# An Antibody Fv on a Thioesterase Surface: Charge, Rings and a Polar Strand

## The site and the starting template

An aspartate set between two arginines along a helix is the most distinctive feature of this site. The helix belongs to an acyl-CoA thioesterase from Actinomycetes, a member of a class of enzymes that release fatty acids from coenzyme A. The sequence may be one domain of a larger protein.

Target: MLHHARFATLLDRGIDAYWRSKGYAVSASADVGDGLNVVRALTLTYHHPVTEVGEIFLWLWVRHLGTTSVQYGFRFVDGDGTTVFAEGTRTNVRIDPATMRPAPWSDAARADARELLGAEGSEAPELIRR

The binder was an antibody Fv, a paired VH and VL.

Starting design: VH: QVQLVESGGGLVKPGGSLRLSCAASGFTITNDEMSWVRQAPGKGLEWVGRIENEFDGYTTDYAAPVKGRFTFSRDDSKNTLYLQMSSLKTEDTALYYCTTEPQLYSKGSQARVYWGQGTLVTVSS VL: DIQMTQSPSSLSASVGDRVTITCRASQSISKYLNWYQQKPGKAPKFLIYANKPADGGVPSRFRGSGSGTDFTLTISSLQPEDFATYYCQQDYSTRLTFGQGTKVEIK

This is the structural model for those sequences.
Amino acid sequence: MLHHARFATLLDRGIDAYWRSKGYAVSASADVGDGLNVVRALTLTYHHPVTEVGEIFLWLWVRHLGTTSVQYGFRFVDGDGTTVFAEGTRTNVRIDPATMRPAPWSDAARADARELLGAEGSEAPELIRR
Amino acid sequence: QVQLVESGGGLVKPGGSLRLSCAASGFTITNDEMSWVRQAPGKGLEWVGRIENEFDGYTTDYAAPVKGRFTFSRDDSKNTLYLQMSSLKTEDTALYYCTTEPQLYSKGSQARVYWGQGTLVTVSS
Amino acid sequence: DIQMTQSPSSLSASVGDRVTITCRASQSISKYLNWYQQKPGKAPKFLIYANKPADGGVPSRFRGSGSGTDFTLTISSLQPEDFATYYCQQDYSTRLTFGQGTKVEIK
């Protein structure tokens, strides 16, 4: 059975994968693309247990995109999307690593985040664990 | 029914002040970035500035012609925006609209922007 | 700030005509160019978000296209209710800017 704390780790993996697919470094770095981000809030609702064997898919979208912040929506599902294992929201704040204060998204990074902007489940879910 | 209703416009002399309000109904503004847009008589649309929602701490940004003279605020509990104008100039004469910024809904296939009908500010001697 | 230049400033057309309005940005704005319709005495109406109709109430005759710096709004068959002023607006930057408008008049 998948431990409930592992969904937060899988979510990190999914968010990082999106930004890598856009050409950004996902580790902390100077303001090159999306820059340094910190988690401000996470909400997570567990609906169904997951075994170690089953595939898990992630639906990831952006609910709100602010000047310095982004709120992701997410849902972990099975392969046909009929079982929702967990869902919730996560708010990240972009940080200027030189000052450690909130900093605006670059226009390019804002545009890349806007590709996920929408109501829940607008794209096919992505395999996140085999 | 969704509405944005601006109020507080009127005639004012150069150097004067006015406070505009924008009351929302039929939706809550809590999750919206909000803008003010003005239109001088017979002219095009001009962005005046924006106020962020709670996620960005209600920070503000202003168009250059009004920076330092206009101040935005919002009271999400009253579902209302405010625009405090000071040091008004004749070139500030316009119909002032409040708007939401584009926000996707309905599975990310649609976007919406709400506009009020505007409140007229006339700055004249 | 990003400057938006619309062309033409005005045009005359007949019902049924295909109408094309262009909008040029002073720098690349990716696809993040919106279109509004404004009739006299009315608030602007949101038509196009990033080349897509804003909602299902937008008639299919309105189509946005473009990326980078050059964008068009096309009305495939002009209707009597389409005589209005049209504005482009970029929201690539958080500092929004509008084009000067294009007035579409009845011929």
């Amino acid at each position: 059975m998948l431990h409930h704390a592992r969904f937060a780790t899988l979510l990190d993996r999914g968010i990082d994968a999106y930004w890598r697919s856009k050409g950004y470094a996902v580790s902390a770095s100077a303001d090159v693309g999306d820059g340094l981000n910190v988690v401000r809030a996470l909400t997570l609702t567990y609906h169904h247990p997951v075994t170690e064997v089953g595939e898990i898919f992630l639906w990831l979208w952006v609910r709100h995109l602010g000047t310095t912040s982004v709120q992701y929506g997410f849902r972990f599902v099975d392969g046909d999307g009929t079982t929702v294992f967990a869902e919730g929201t996560r708010t990240n704040v972009r940080i200027d690593p030189a000052t450690m204060r909130p900093a605006p998204w670059s226009d390019a990074a804002r545009a890349d985040a806007r590709e996920l902007l929408g109501a829940e489940g607008s794209e096919a879910p992505e395999l996140i664990r085999r | 029914q969704v509405q944005l209703v601006e109020s507080g416009g009127g005639l004012v002399k150069p150097g004067g002040s006015l406070r505009l309000s924008c009351a929302a109904s039929g939706f809550t503004i809590t999750n919206d970035e909000m803008s003010w847009v003005r239109q001088a008589p017979g002219k095009g649309l001009e962005w005046v500035g924006r106020i962020e929602n709670e996620f960005d701490g209600y920070t503000t940004d202003y168009a250059a012609p009004v920076k330092g003279r206009f101040t935005f605020s919002r009271d999400d509990s009253k579902n209302t925006l405010y625009l405090q104008m000071s040091s008004l100039k004749t070139e500030d004469t316009a119909l002032y609209y409040c708007t939401t910024e584009p926000q996707l809904y309905s599975k990310g296939s649609q976007a919406r922007v709400y506009w009020g009908q505007g409140t007229l500010v006339t700055v004249s001697s | 700030d990003i400057q938006m230049t619309q062309s033409p400033s005005s045009l005359s057309a007949s019902v049924g005509d295909r109408v094309t309005i262009t909008c040029r940005a002073s720098q690349s704005i990716s696809k993040y160019l919106n279109w509004y319709q404004q009739k006299p005495g009315k608030a602007p109406k949101f038509l196009i978000y990033a080349n897509k109709p804003a909602d299902g109430g937008v008639p299919s005759r309105f189509r946005g296209s473009g990326s980078g710096t050059d964008f068009t709004l096309t009305i495939s068959s002009l209707q009597p209710e389409d005589f209005a002023t049209y504005y482009c607006q970029q929201d690539y930057s958080t500092r929004l800017t509008f084009g000067q408008g294009t007035k579409v008049e009845i011929k």

The aspartate is Asp112, and its neighbours are Arg110 and Arg114. Nearby strands and loops add His64, Thr67, Thr68 and Leu117, so the surface mixes charged, polar and greasy patches. Binder residues carry the prefix H: or L: and are numbered sequentially along each chain; target residues have no prefix. The structures and the binding outcomes described here were all computed, and only experiments could confirm them.

Each design changed the best one so far, called the template. The starting template had no reliably predicted placement on the target, so its contacts could not be read.

## Loops of both chains

The first design combined H:Phe55Tyr in CDR-H2, H:Tyr105Trp/H:Ser106Pro in CDR-H3 and L:Tyr32Leu in CDR-L1. What the old residues touched was unknown. As a variant of the template, this design was predicted to be a weaker binder, and the template stood. The new placement was just as uncertain, so no contact explains the result.

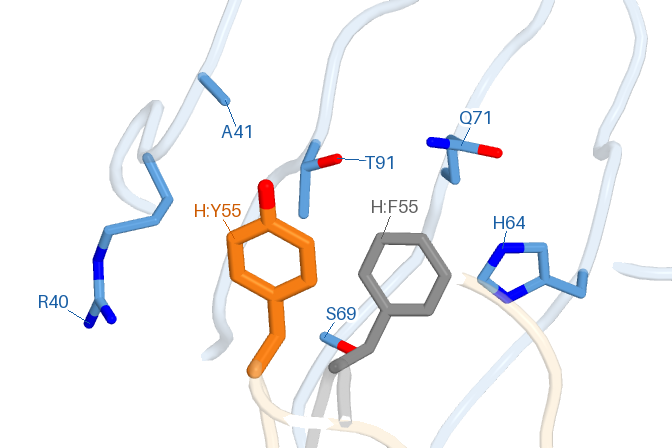
H:Phe55Tyr near Arg40, Ala41, His64, Ser69, Gln71 and Thr91, with the old side chain in gray, the new one in orange and the target's residues in blue. In every panel, a dashed line is a polar contact in that particular model; a bond that most other predictions lack is treated as absent in the text.

The next design paired L:Tyr92Phe with L:Ser93Asp, neighbours in CDR-L3. The first change removes a hydroxyl and the second adds a negative charge; the old contacts were again unreadable. With both in place, the binder was predicted to hold the target less tightly, and the template was kept. The placement remained unclear, leaving the cause open.

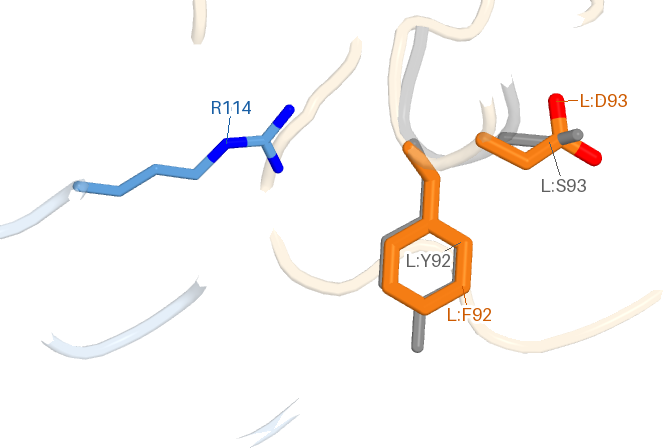
L:Tyr92Phe and L:Ser93Asp, with the old binder laid onto the new pose and Arg114 drawn.

H:Thr30Ser in CDR-H1 was then joined with H:Glu52Gly/H:Asn53Val in CDR-H2. Together they removed an acid and exchanged a polar side chain for a greasy one, again with no old contacts to compare. Set against the template, the design was predicted to be better, and all three changes were carried forward. The placement could now be read, yet none of the three new residues held a steady contact with the target. The contacts therefore do not explain the gain.

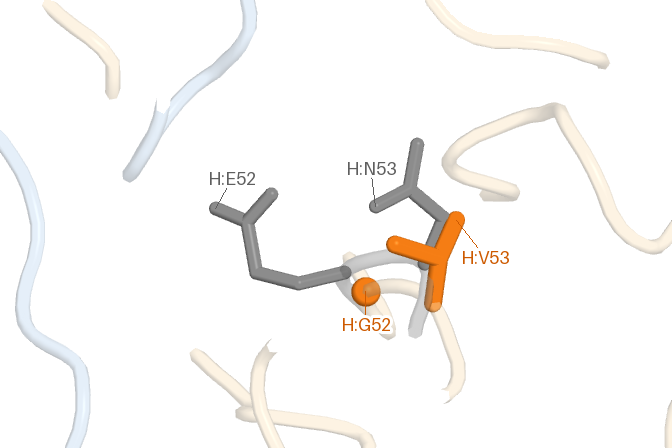
H:Glu52Gly and H:Asn53Val, with the old binder laid onto the new pose and no target residue close enough to be drawn.

## The first light-chain loop and the helix

L:Ser30Arg, in CDR-L1, was made alone. The serine had no steady contact with the target. The variant looked, by prediction, like a better binder than the template, and the arginine was kept. L:Arg30 lay against Ala111 and formed a salt bridge with Asp112. L:Tyr32 also gained a side-chain hydrogen bond to the backbone of Ala111 and packed against that residue. Some heavy-chain contacts moved: H:Asp56 gained packing on Thr68 but left Pro102, while H:Phe55 lost Val93 and H:Tyr105 lost His64. The pairing of opposite charges probably accounts for much of the benefit.

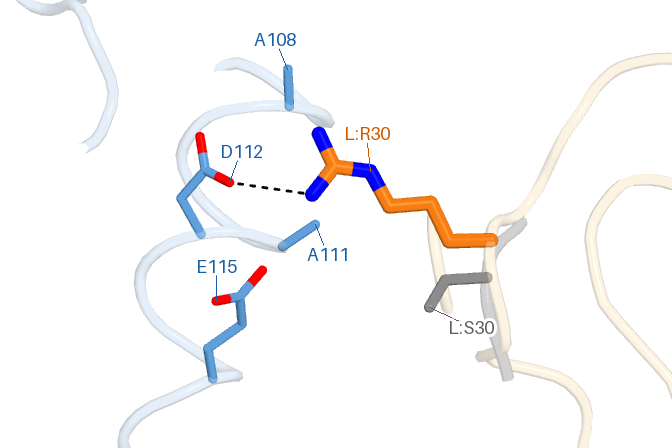
L:Ser30Arg with Ala108, Ala111, Asp112 and Glu115.

The following design changed that arginine again, combining L:Arg30Tyr with H:Asp56Val/H:Thr59Ser in CDR-H2. In the template, L:Arg30 held Asp112 and packed on Ala111. H:Asp56 hydrogen-bonded to Thr68 and Ser69 and packed on Thr68, which H:Thr59 only grazed. As far as predicted binding went, the combination was severely detrimental, and it was dropped. No reliable placement survived. Valine cannot replace aspartate's side-chain hydrogen bonds, nor tyrosine arginine's charge; either loss may have contributed.

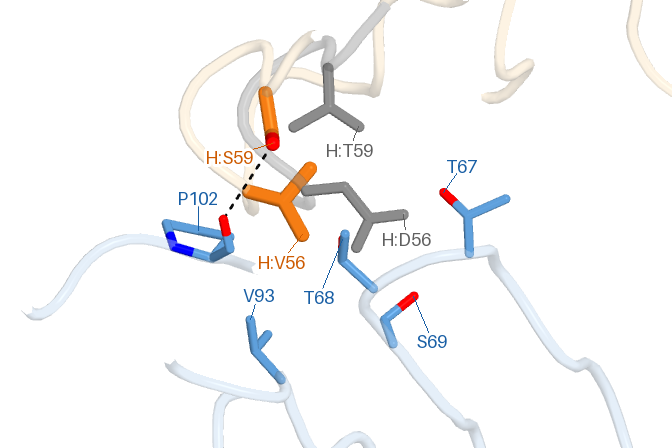
H:Asp56Val and H:Thr59Ser with Thr67, Thr68, Ser69, Val93 and Pro102.

## The first two heavy-chain loops and the strand

H:Glu33Asp in CDR-H1 was paired with H:Phe55Leu in CDR-H2. H:Glu33 had packed on Gly66 and hydrogen-bonded to Thr67, including its backbone. H:Phe55 had packed on Arg40, Ser69 and Thr91, with its own backbone hydrogen-bonded to Arg40. As a variant of the template, the pair was predicted to be a stronger binder, and both changes were carried forward. H:Asp33 now hydrogen-bonded to His64, and H:Leu55 packed on Gln71 and Thr91. H:Val53 gained packing on His64, and H:Asp56 shifted its packing from Thr68 to Gly66 and Thr67. Against this, H:Arg50 no longer packed on Thr67, and L:Asp91 lost a backbone hydrogen bond to Arg110. The shorter acid may suit His64, but the two changes were not separated.

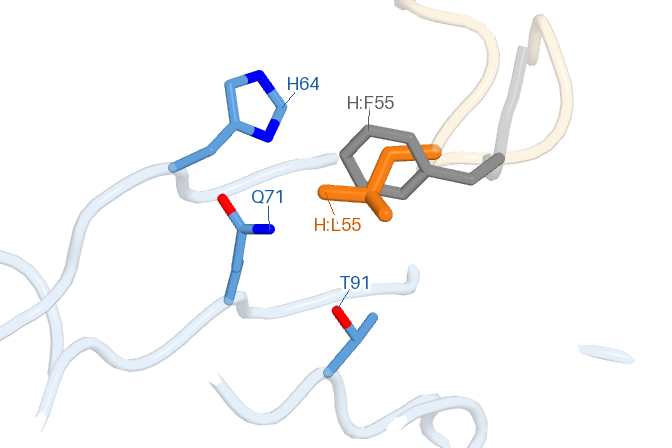
H:Phe55Leu with His64, Gln71 and Thr91, the old binder laid onto the new pose.

## The third heavy-chain loop and its surroundings

H:Leu104Val/H:Ser106Pro altered two CDR-H3 residues. H:Leu104 had packed on Leu117, while H:Ser106 made no steady contact. With these changes, the binder was predicted to hold the target about as tightly, and the template stayed as it was. H:Val104 only brushed Leu117, H:Pro106 grazed Gly118, and L:Tyr49 lost its hydrogen bond to Arg114. Valine is smaller than leucine but still nonpolar, which may be why the thinner contact was tolerated.

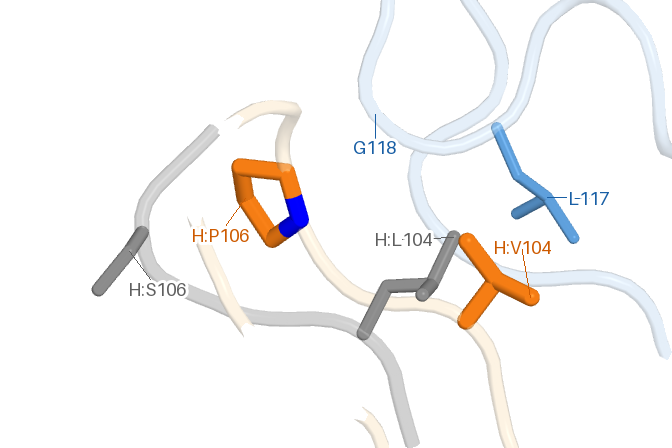
H:Leu104Val and H:Ser106Pro with Leu117 and Gly118.

A broader design joined H:Thr59Ser, H:Leu104His and H:Lys107Arg with L:Thr94Val in CDR-L3. The old residues respectively grazed Thr67, packed on Leu117, grazed Gly118 and Glu120, and packed on Arg110. Measured against the template, the combination was predicted to be worse, and it was not kept. The pose had shifted. H:Ser59 still grazed Thr67, and H:His104 kept Leu117 while adding a hydrogen bond to Arg114. H:Arg107 formed a salt bridge with Glu123 but sat close to Arg75, and L:Val94 packed on both Thr67 and Arg110. L:Asp91 regained its backbone hydrogen bond to Arg110, while L:Tyr49 lost Arg114. Repulsion between H:Arg107 and Arg75 is one possible cost among several changes.

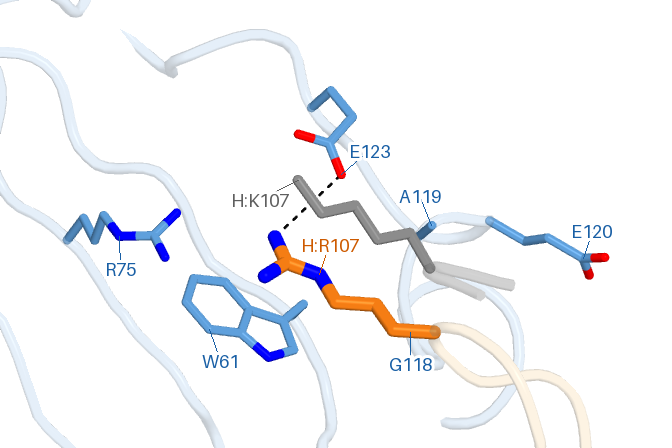
H:Lys107Arg with Trp61, Arg75, Gly118, Ala119, Glu120 and Glu123.

H:Arg50His in CDR-H2 was combined with L:Arg30Trp. H:Arg50 had hydrogen-bonded to Thr67, and L:Arg30 had made its salt bridge to Asp112 while packing on Ala111. The variant looked, by prediction, like a worse binder than the template, which was retained. H:His50 kept the hydrogen bond to Thr67. L:Trp30 packed on Ala111 and Asp112, but without a positive charge it could not keep the salt bridge. That is the likelier cause, though H:His50 cannot be excluded.

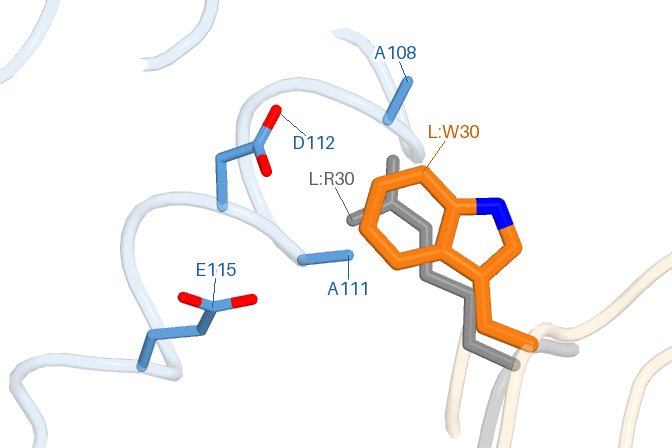
L:Arg30Trp with Ala108, Ala111, Asp112 and Glu115.

H:Ser106Pro was also made alone, replacing a serine with no steady contact. As far as predicted binding went, it was neutral, and the template did not change. H:Pro106 grazed Gly118 and did little else, which fits the small effect.

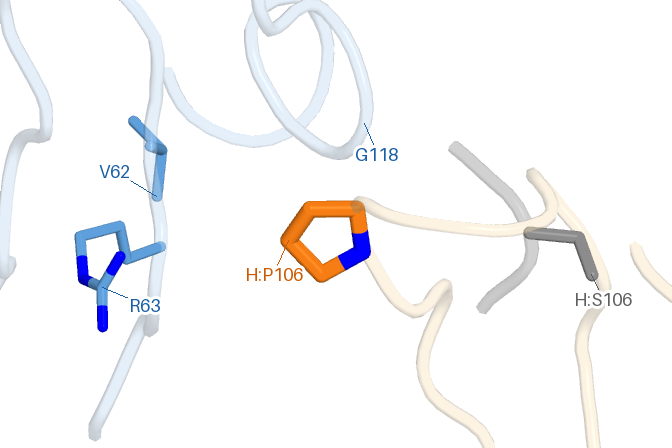
H:Ser106Pro with Val62, Arg63 and Gly118, the old binder laid onto the new pose.

## Both chains across the site

The next design combined H:Asp33Glu, H:Gly52Glu and H:Val53Ser with L:Arg30Ser. In the template, H:Asp33 hydrogen-bonded to His64, H:Val53 packed on it, H:Gly52 had no steady contact, and L:Arg30 bridged to Asp112 and packed on Ala111. As a variant of the template, this was predicted to be a far weaker binder, and it was set aside. H:Glu33 kept His64, and H:Glu52 gained a hydrogen bond and packing on Thr67. H:Ser53, however, only grazed His64, and L:Ser30 made no steady contact. H:Leu55 also left Gln71, and H:Asp56 stopped packing on Thr67. The lost salt bridge probably contributed, but its share cannot be isolated.

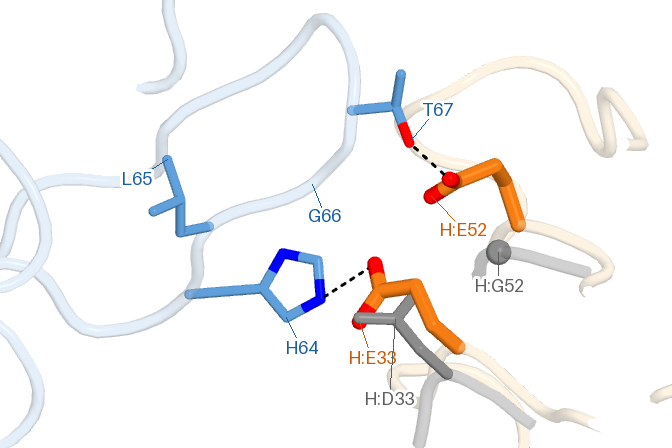
H:Asp33Glu and H:Gly52Glu with His64, Leu65, Gly66 and Thr67.

H:Lys107Gly was paired with L:Leu33Val in CDR-L1. The lysine had grazed Gly118 and Glu120; L:Leu33 had no steady contact. With these changes, the binder was predicted to hold the target about equally well, and the template was unchanged. H:Gly107 grazed Gly118 and Ala119, while L:Val33 still made no steady contact. The lysine's charge apparently contributed little here.

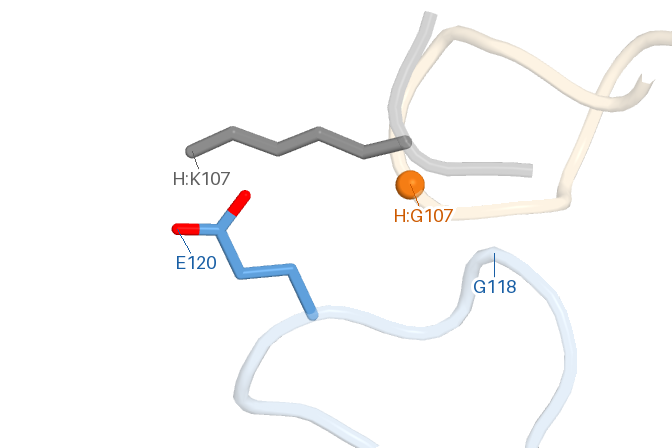
H:Lys107Gly with Gly118 and Glu120.

L:Lys52Arg, in CDR-L2, replaced one positively charged residue with another, and the lysine had no steady target contact. Compared with the template, it was predicted to be equivalent, and it was not carried forward. L:Arg52 made no steady contact either. Elsewhere, L:Tyr92 gained a backbone hydrogen bond to Arg110, and H:Leu104 lost its packing on Leu117. An unchanged charge away from the contacts fits the neutral result.

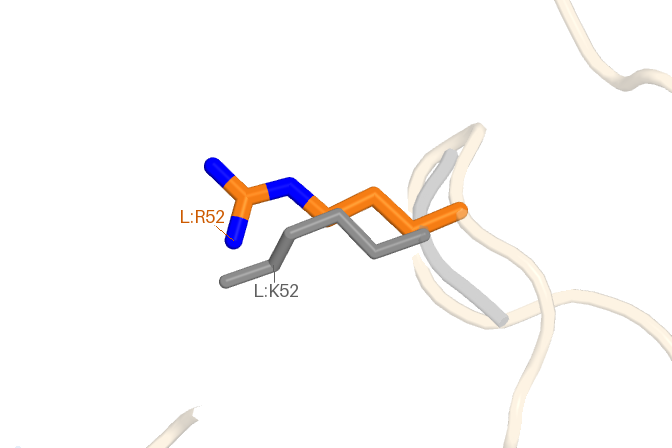
L:Lys52Arg, with no target residue close enough to be drawn.

H:Asp33Gln was then combined with L:Tyr92Trp. H:Asp33 had hydrogen-bonded to His64, and L:Tyr92 had packed on Asp107 and Ala111. The variant looked, by prediction, like a far worse binder than the template, and it was rejected. H:Gln33 turned to Gly66 and Thr67, hydrogen-bonding to the latter, including its backbone. L:Trp92 packed on Asp107, Ala108 and Ala111 and gained a backbone hydrogen bond to Arg110. H:Leu55 exchanged Gln71 for Arg40 and Ser69, H:Asp56 exchanged Gly66 for Thr68, and H:Val53 lost His64. With contacts both gained and lost, the picture does not explain so large a drop.

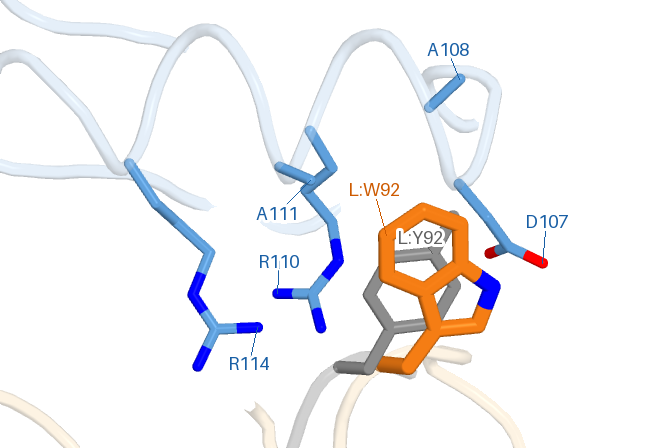
L:Tyr92Trp with Asp107, Ala108, Arg110, Ala111 and Arg114.

Another design joined H:Asp56Gly with L:Tyr32Arg/L:Asp91Val. H:Asp56 had packed on Gly66 and Thr67 and hydrogen-bonded along Thr67, Thr68 and Ser69. L:Tyr32 had packed on Ala111 and Arg114, and L:Asp91 had held Arg114 through a salt bridge and a backbone hydrogen bond. As far as predicted binding went, the combination was severely detrimental, and the template stood. No reliable placement remained. Removing an acid and adding a base near Arg114 would be expected to disfavour binding, though the loss of H:Asp56 may matter as much.

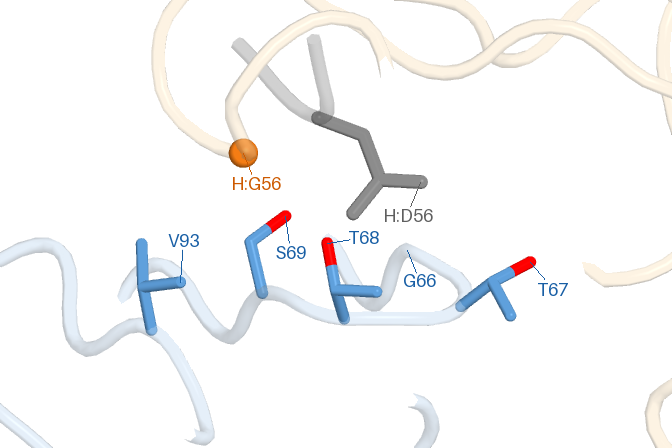
H:Asp56Gly with Gly66, Thr67, Thr68, Ser69 and Val93.

H:Asn31Asp in CDR-H1 was combined with H:Tyr105Lys/H:Ser106Pro/H:Lys107Gly in CDR-H3. H:Asn31 had grazed His64, H:Tyr105 and H:Ser106 had no steady contact, and H:Lys107 had grazed Gly118 and Glu120. As a variant of the template, this design was predicted to be a stronger binder, and all four changes were adopted. H:Asp31 and H:Gly107 kept their light touches, H:Lys105 grazed Gly118, and H:Pro106 packed on Arg63. H:Leu55 gained His64, while H:Gln103 packed on Leu117 and hydrogen-bonded to the backbone of Leu65. Because H:Ser106Pro alone had been neutral, the gain probably came from the other changes or from the combination.

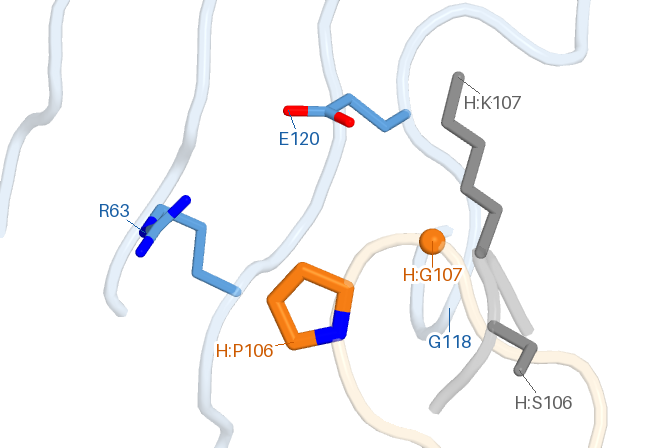
H:Ser106Pro and H:Lys107Gly with Arg63, Gly118 and Glu120.

That design was the overall best, predicted to bind far more strongly than the starting one and with a confidently placed interface.

Final design: VH: QVQLVESGGGLVKPGGSLRLSCAASGFTISDDDMSWVRQAPGKGLEWVGRIGVELDGYTTDYAAPVKGRFTFSRDDSKNTLYLQMSSLKTEDTALYYCTTEPQLKPGGSQARVYWGQGTLVTVSS VL: DIQMTQSPSSLSASVGDRVTITCRASQSIRKYLNWYQQKPGKAPKFLIYANKPADGGVPSRFRGSGSGTDFTLTISSLQPEDFATYYCQQDYSTRLTFGQGTKVEIK

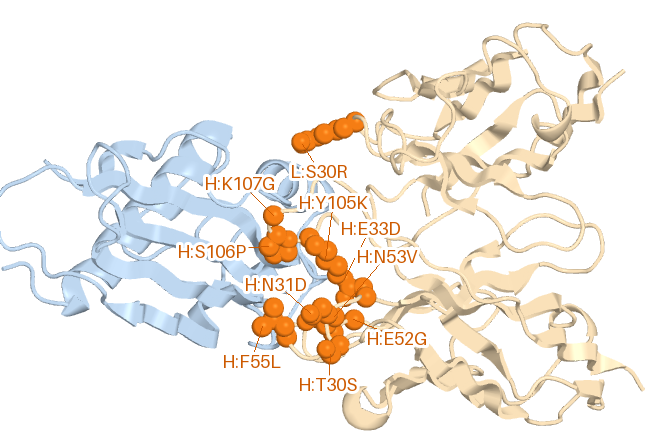
The whole final complex, with the target in pale blue, the binder in pale orange and the side chains that differ from the start as orange spheres.

## What this target wants from a binder

The predictions favoured charge matched to the helix. At L:30, arginine improved predicted binding on its own, while tyrosine, tryptophan and serine each appeared in weaker combinations. An acid at L:91 and an aromatic residue at L:32 suited Arg114 and Ala111, although their replacements were tested only with other changes. Tyrosine at L:92 was the safest choice tried.

Facing the strand and its loop, H:Asp56 looked central: both designs that replaced it lost their reliable placement, though other changes accompanied each. Aspartate at H:33, beside His64, and compact greasy residues at H:53 and H:55 were also favoured, again from combined evidence.

CDR-H3 was more forgiving. Valine at H:104, proline at H:106 and glycine at H:107 were tolerated, and a nonpolar residue at H:104 suited Leu117. The predictions advise against removing the acids at H:56 and L:91, giving up the positive charge at L:30, or placing new positive charge near the target's arginines.